The target was a PABS domain-containing protein from Actinomycetaceae, possibly represented here by a single domain.

Target sequence: MSRKTARGSEFFEIPSGKVEIRWDGALATLYLNGIESSCTNVDDPTSLEFEYMQHATCALDCVIDEAAPVRALHLGGAGCTLPLAWSYLRPKSKQTAVEIDPDLPDLARRVFDLPKSPALSIRIGDGREVMSSFRDSTFNVIVRDTFANGQVPAHLATLECAKIAREKLKDGGLYILNSAHGGDSDARAEIAAISEVFGQVMSIQDPKVGRSGRRGNIIVIGYVGADYPVEDLDRALRRLPLPARVTHGANLTKWRAGTPALRDADIGYKETGAS

The starting design was a 74-residue minibinder: DLRLLSIRYEEHDNGHQPYRLYYVRVYDDDRERSYRLRMRDDDDITVDDVLEYLRRRLRWRRYRRRRVRRRRRR

Structure prediction before any mutation:
Amino acid sequence: MSRKTARGSEFFEIPSGKVEIRWDGALATLYLNGIESSCTNVDDPTSLEFEYMQHATCALDCVIDEAAPVRALHLGGAGCTLPLAWSYLRPKSKQTAVEIDPDLPDLARRVFDLPKSPALSIRIGDGREVMSSFRDSTFNVIVRDTFANGQVPAHLATLECAKIAREKLKDGGLYILNSAHGGDSDARAEIAAISEVFGQVMSIQDPKVGRSGRRGNIIVIGYVGADYPVEDLDRALRRLPLPARVTHGANLTKWRAGTPALRDADIGYKETGAS
Amino acid sequence: DLRLLSIRYEEHDNGHQPYRLYYVRVYDDDRERSYRLRMRDDDDITVDDVLEYLRRRLRWRRYRRRRVRRRRRR
């Protein structure tokens, strides 16, 4: 039984819009409303096409022994490319993905042959609400990979959301954010939030992002602790097919340029059921 | 050894990051192969840069496959 298909596209409609799964050999690219959202190699799910997923994997590998299982939470990430890759890289892991669209999980399970619970559980709901429902100190790593209309949803980018993420992480845990910078997006505010909440903060970005109007992703990383091996991360990033560098310490503080963290009050957010 | 046969690219934008998809045809050990490479949308990227990325990606694929096999056997 082959999971590969002939070159072509499959089309689906879900509450969030139109999905196209475009096949090119073993590569399946998921488009939601014409926007490329994930790309999975079904013959080798550990072969990550998106750089930010490679960066997140490098960051995790620096603090969790190779092949050791993890308890991971993924907010968004559509086709579950990253949790699928981690299930192959780290057998016996328990991972939860949170997706707001009620139909996307079933579609992803069929197309990508995702692992069953408890290896990969998929919860339908708001990322912040679902994250809040877990016990404190549950996860080794939380990845936020959510975008709506080209921007991170505001309530997932506030200081208060970062505090929730910190509470749900174990000591030595990581909060990894796929952030956007440039145009209407300002990742400096997220770096500010992470800096207030986590003992160490780092970023990984194309050095040209933010220059002359250049837009792009910035990976923001918060570490629960003070002993993250930044030099090991930088070395791992330099070995990637598209080499990258880590920014931290005084250089990251300078790049943030005093930008304040976004707060729930700034966006009028009130937590459902909070006391 | 890779010998370039053709190269072109398309410009794309996913709403928050512009990027390019390069389509590269090469001879690779006396076989013609085609590759699609995702790179940032940057006018400074040369043909040599794209070919170097392809070489590094192929080496990385072999390295990663050996590393994944070791992880799963543990």

The site combined nonpolar patches, around target F147 and along L240, P241 and L242, with acidic residues such as E36 and E49 and basic loop residues K208, R214 and R215. The binder met it with three strands, their loops and a helix. All structures were computed, and each outcome came from comparing a variant's modelled interface with that of the incumbent, the best design so far, rather than from measurement.

## Variant D13E/Y53D

For D13E/Y53D, the interface was predicted to bind far worse. In the starting design, binder D13 on the first strand formed a salt bridge with target R215, and Y53 on the helix rested against target P241 and L242. The variant could not be placed reliably, so its contacts were unknown. A carboxylate probably suited that nonpolar patch poorly, although the longer acid at position 13 may also have contributed.

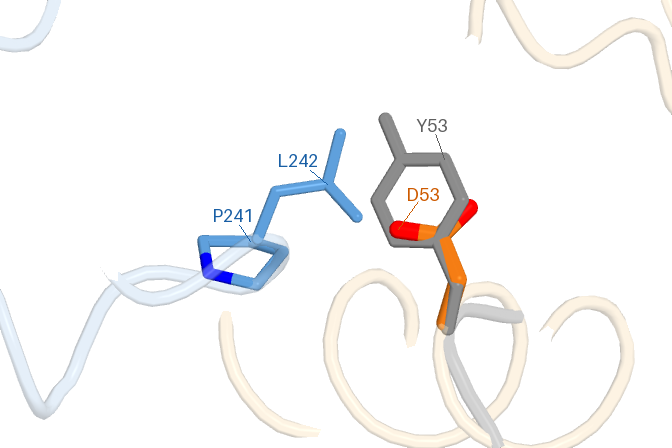
Y53D laid onto the starting pose beside target P241 and L242, with the old side chain gray, the new one orange and target residues blue. In every panel, a dashed line is a polar contact in that particular model; the text follows the consensus of the predictions, so the two can differ.

## Variant H16T/P18L/D41A

With H16T/P18L/D41A, predicted binding went up. In the binder's loop, T16 preserved histidine's packing against target F147 and A180 and its hydrogen bonds to G216 and N217, while adding contact with G150. The compact threonine may have seated this loop better, since binder G15 also gained a backbone hydrogen bond to target R215. Binder L18 only grazed R215, where proline had packed, and A41 kept the backbone hydrogen bond to target R214. No substitution could be credited alone, and all three passed into the new incumbent.

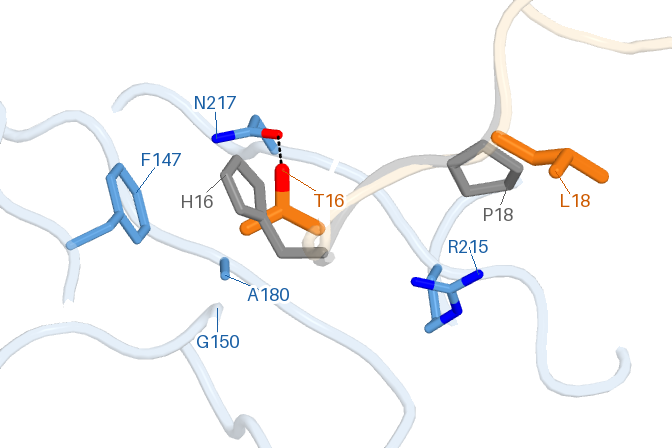
H16T and P18L with target F147, G150, A180, R215 and N217.

## Variant H12F/Y53F

The affinity of H12F/Y53F was estimated to be far below the incumbent's. Binder H12, on the first strand, had no stable partner, and F12 only brushed target Y31. Binder F53 still lay against target P241 and L242, but the pose shifted and binder R40 exchanged its salt bridge with target D206 for one with E36. The local contacts did not reveal whether the missing hydroxyl or the new phenyl ring at position 12 was responsible.

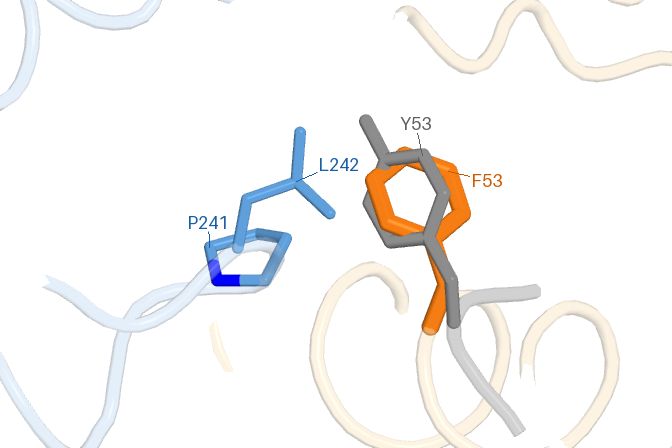
Y53F with target P241 and L242.

## Variant Y19I/W60Y

For Y19I/W60Y, the model expected binding to fall sharply. Binder Y19, on the second strand, had packed against and hydrogen-bonded to target E36; isoleucine, lacking a hydroxyl, scarcely reached it. On the helix, Y60 retained tryptophan's contacts with target L240 and P241 and also met Q54. The binder shifted, however, and its T16 lost target F147 and G150, suggesting that one or both original aromatics helped set its orientation.

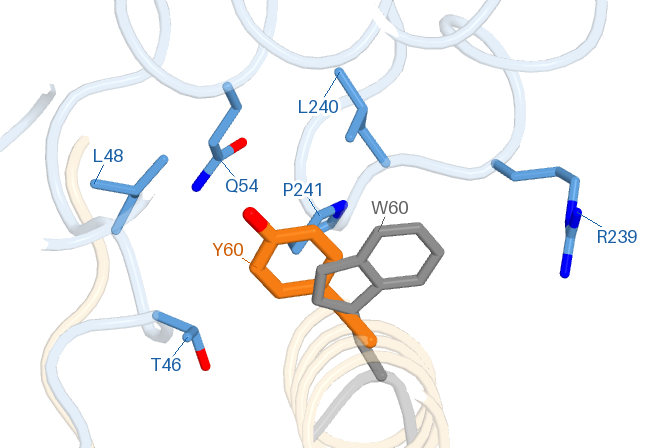
W60Y with target residues including Q54, L240 and P241.

## Variant A41L/R64K

The A41L/R64K interface was predicted to bind worse. Binder L41 kept the hydrogen bond to target R214, which needed only the backbone. On the helix, R64 had formed a salt bridge with target D44 and hydrogen bonds with T46 and S47, whereas lysine bonded only to the T46 backbone. Its single amine probably could not replace the branched guanidinium group.

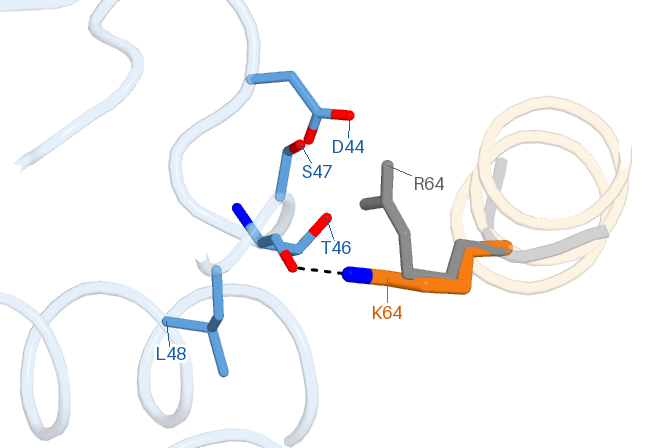
R64K with target D44, T46, S47 and L48.

## Variant R25Y/R57W

With R25Y/R57W, computed binding went down. Binder position 25, on the second strand, made no lasting target contact with either side chain. On the helix, R57W traded a salt bridge with target E49 for packing against P241, plausibly a poor exchange. The salt bridge between binder D13 and target R215 also disappeared.

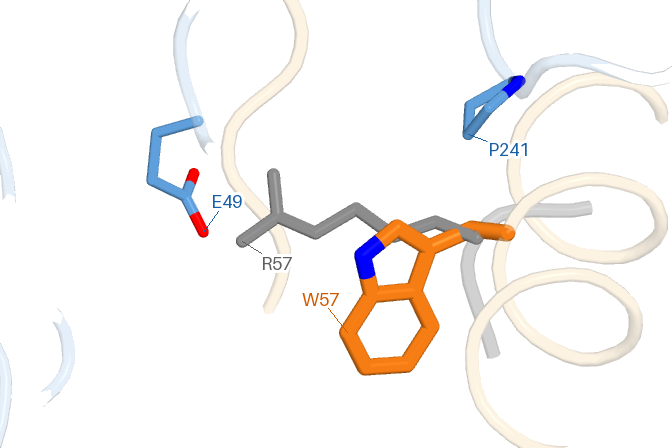
R57W with target E49 and P241.

## Variant R36Q/A41W/R72L

The estimated affinity of R36Q/A41W/R72L was close to the incumbent's. On the binder's third strand, Q36 turned glancing contacts into a hydrogen bond with target D24 and packing against L27. Binder W41 added packing against target R214, while L72 gave up faint helix contacts with target Y88 and P91. Loss of the salt bridge from binder D44 to target K208 may have offset the gains, and the substitutions were not retained.

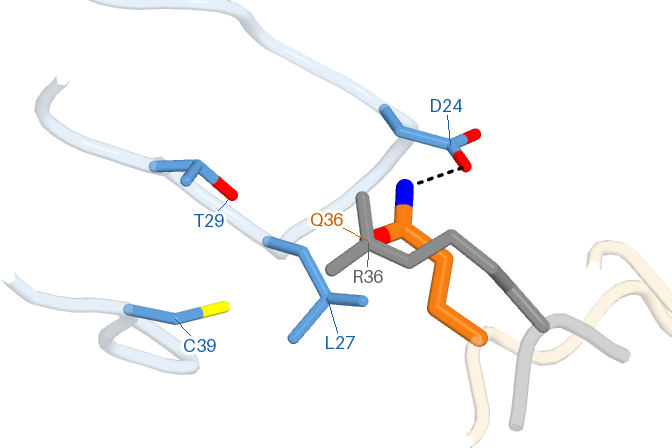
R36Q with target D24, L27, T29 and C39.

## Variant D13I/T16Y

For D13I/T16Y, binding was expected to fall. Binder I13 made a backbone hydrogen bond with target E36 but could not form the salt bridge with R215. Binder Y16 still met target F147 and A180, yet lost the G150 contact and the backbone bond to G216. The missing charge, the bulkier ring or both may have unsettled the loop.

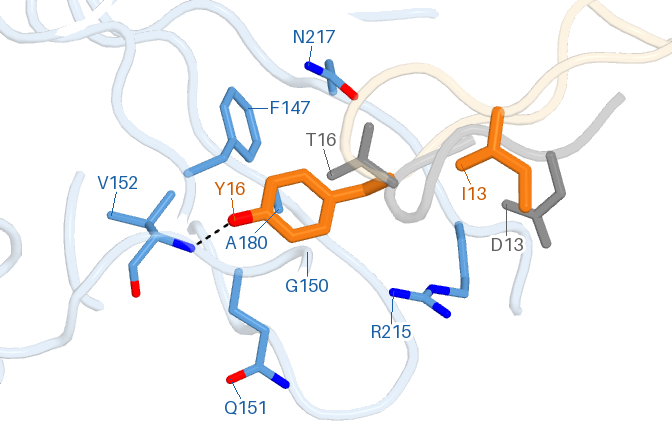
D13I and T16Y with target residues including F147, G150, A180, R215 and N217.

## Variant D13L/R38Y/Y53L

For D13L/R38Y/Y53L, the modelled interface bound far worse. Binder L13 lost the salt bridge to target R215. On the third strand, Y38 kept contact with target F50 but replaced arginine's salt bridge to E36 with a hydrogen bond and packing. Binder L53 held target L242 without reaching P241. Removing two charge pairs and reducing helix packing probably acted together.

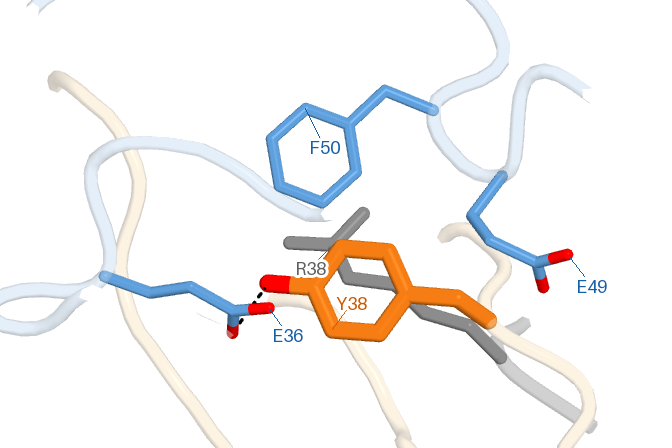
R38Y with target E36, E49 and F50.

## Variant D42H/R56K

With D42H/R56K, predicted binding dropped steeply. In the incumbent, loop residue D42 paired with target K208, and helix residue R56 lay against target P241. The variant had no dependable pose. Losing the acid opposite a lysine was a plausible cause, but could not be separated from the effect of R56K.

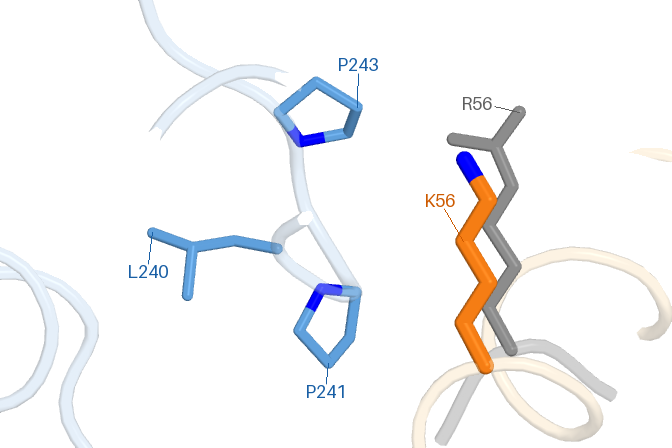
R56K with target L240, P241 and P243.

## Variant D13G/R56T/R57K

The affinity of D13G/R56T/R57K was estimated to be much lower than the incumbent's. The original binder residues had engaged target R215, P241 and E49, respectively, and the model found no convincing placement for their replacements. Glycine removed a charge and may have loosened the strand, while β-branched threonine may have suited the helix poorly.

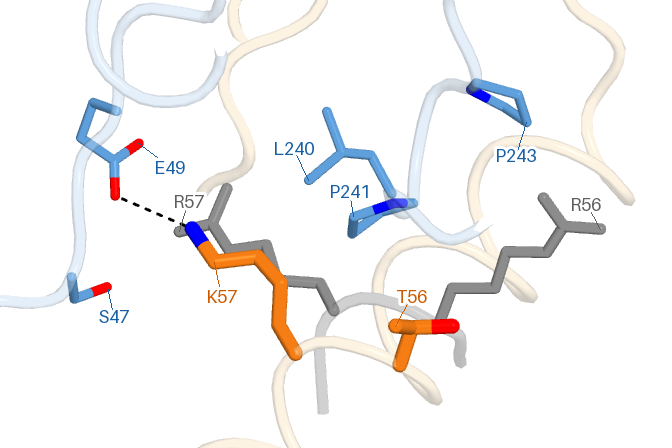
R56T and R57K with target S47, E49, L240, P241 and P243.

## Variant L18Y/R70S

For L18Y/R70S, the model expected a large fall in binding. On the binder's second strand, Y18 packed against target R214, whereas leucine had skimmed R215. Helix position 70 had no persistent partner before or after. Binder T16 lost its hydrogen bond to target N217 and binder W60 lost target L240, but other contacts formed, leaving the size of the decline unexplained.

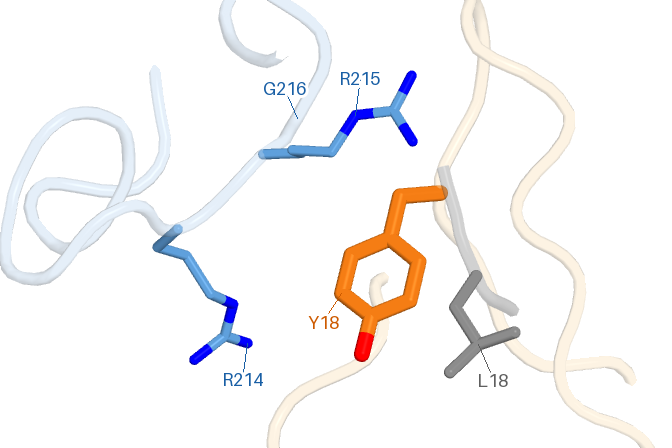
L18Y with target R214, R215 and G216.

## Variant D42N/R64K

The D42N/R64K interface was predicted to bind far worse. Binder N42 hydrogen-bonded to target D206 instead of pairing with K208, binder K64 merely packed against target T46, and the pose shifted. The decline exceeded that of A41L/R64K, which suggested that the charge at binder position 42 mattered.

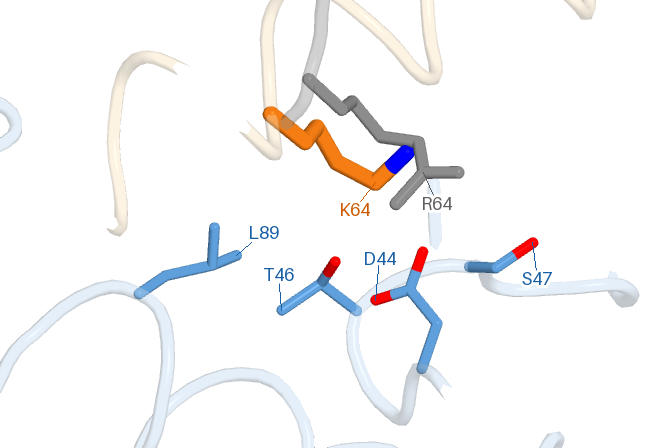
R64K with target D44, T46, S47 and L89.

## Variant N14K/R72Y

With N14K/R72Y, computed binding went down sharply. In the binder's loop, K14 packed against target F50 in place of asparagine's light contacts with I35 and E36, while binder Y72 found no stable partner. Neighbouring binder residues Q17 and R71 lost their bonds to target N217 and E66, respectively, so the cost may have been indirect.

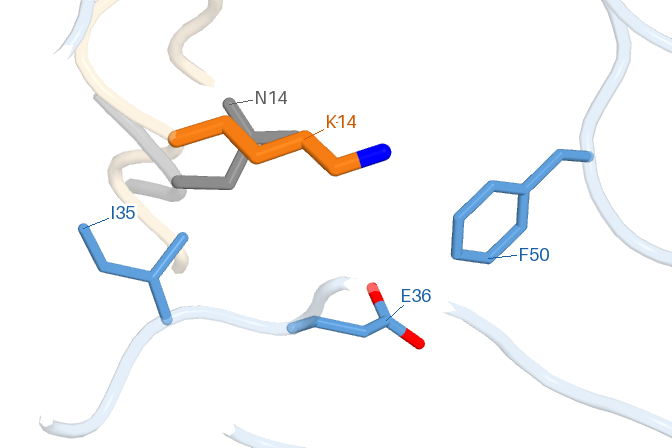
N14K with target I35, E36 and F50.

## Variant S34R/R64M

The affinity of S34R/R64M was estimated to be higher than the incumbent's. Binder position 34, on the third strand, remained without a steady contact. M64 gave up arginine's polar network and packed against target T46 and L89, while binder R57 gained a hydrogen bond to the target S47 backbone and binder W60 met target S47 and L48. Unlike lysine, uncharged methionine may have let the helix settle onto this partly nonpolar surface, although a contribution from S34R could not be excluded. Both substitutions were kept.

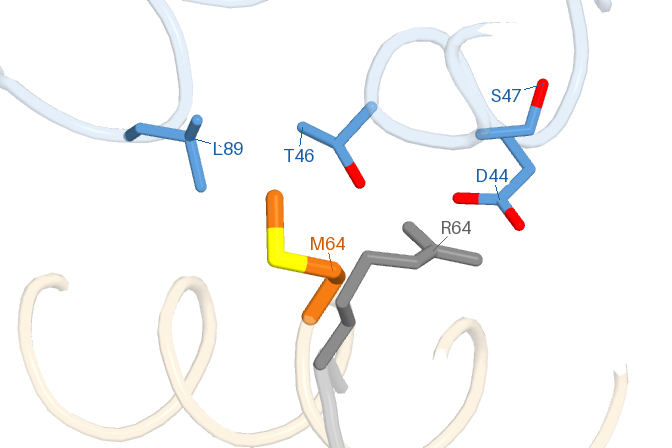
R64M with target D44, T46, S47 and L89.

## The resulting design

The best design overall carried H16T/P18L/S34R/D41A/R64M and was predicted, with a confidently modelled interface, to bind far better than the starting design.

Final sequence: DLRLLSIRYEEHDNGTQLYRLYYVRVYDDDRERRYRLRMRADDDITVDDVLEYLRRRLRWRRYMRRRVRRRRRR

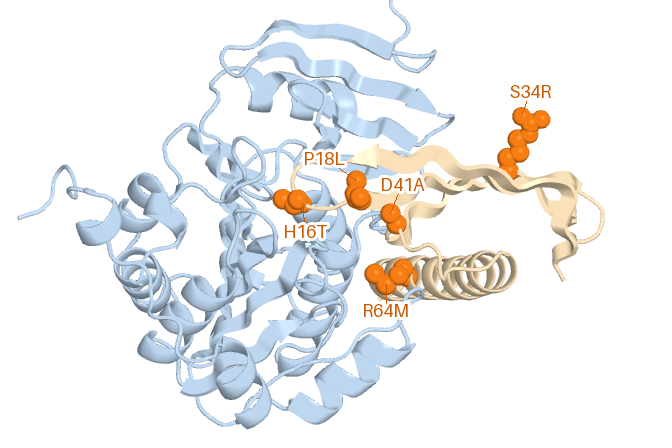
The final complex, with the target pale blue, the binder pale orange and side chains that differ from the start as orange spheres.

The predictions favored a binder that matched the site's charges while covering its nonpolar patches, although no substitution was tested alone. Acidic binder residues D13 and D42 faced target R215 and K208, and binder arginines 38 and 57 faced target E36 and E49. Binder Y19 supplied a hydrogen bond to target E36, and the large aromatics Y53 and W60 covered target L240 to L242. Compact threonine was preferred at binder position 16, beside target F147, and flexible, nonpolar methionine at 64, near target L89. Binder position 41 bonded through its backbone with every side chain tried. The predictions argued against removing the charge pairs at binder positions 13, 38, 42 and 57, replacing the three aromatics even conservatively, or placing tyrosine at 16 or lysine at 64.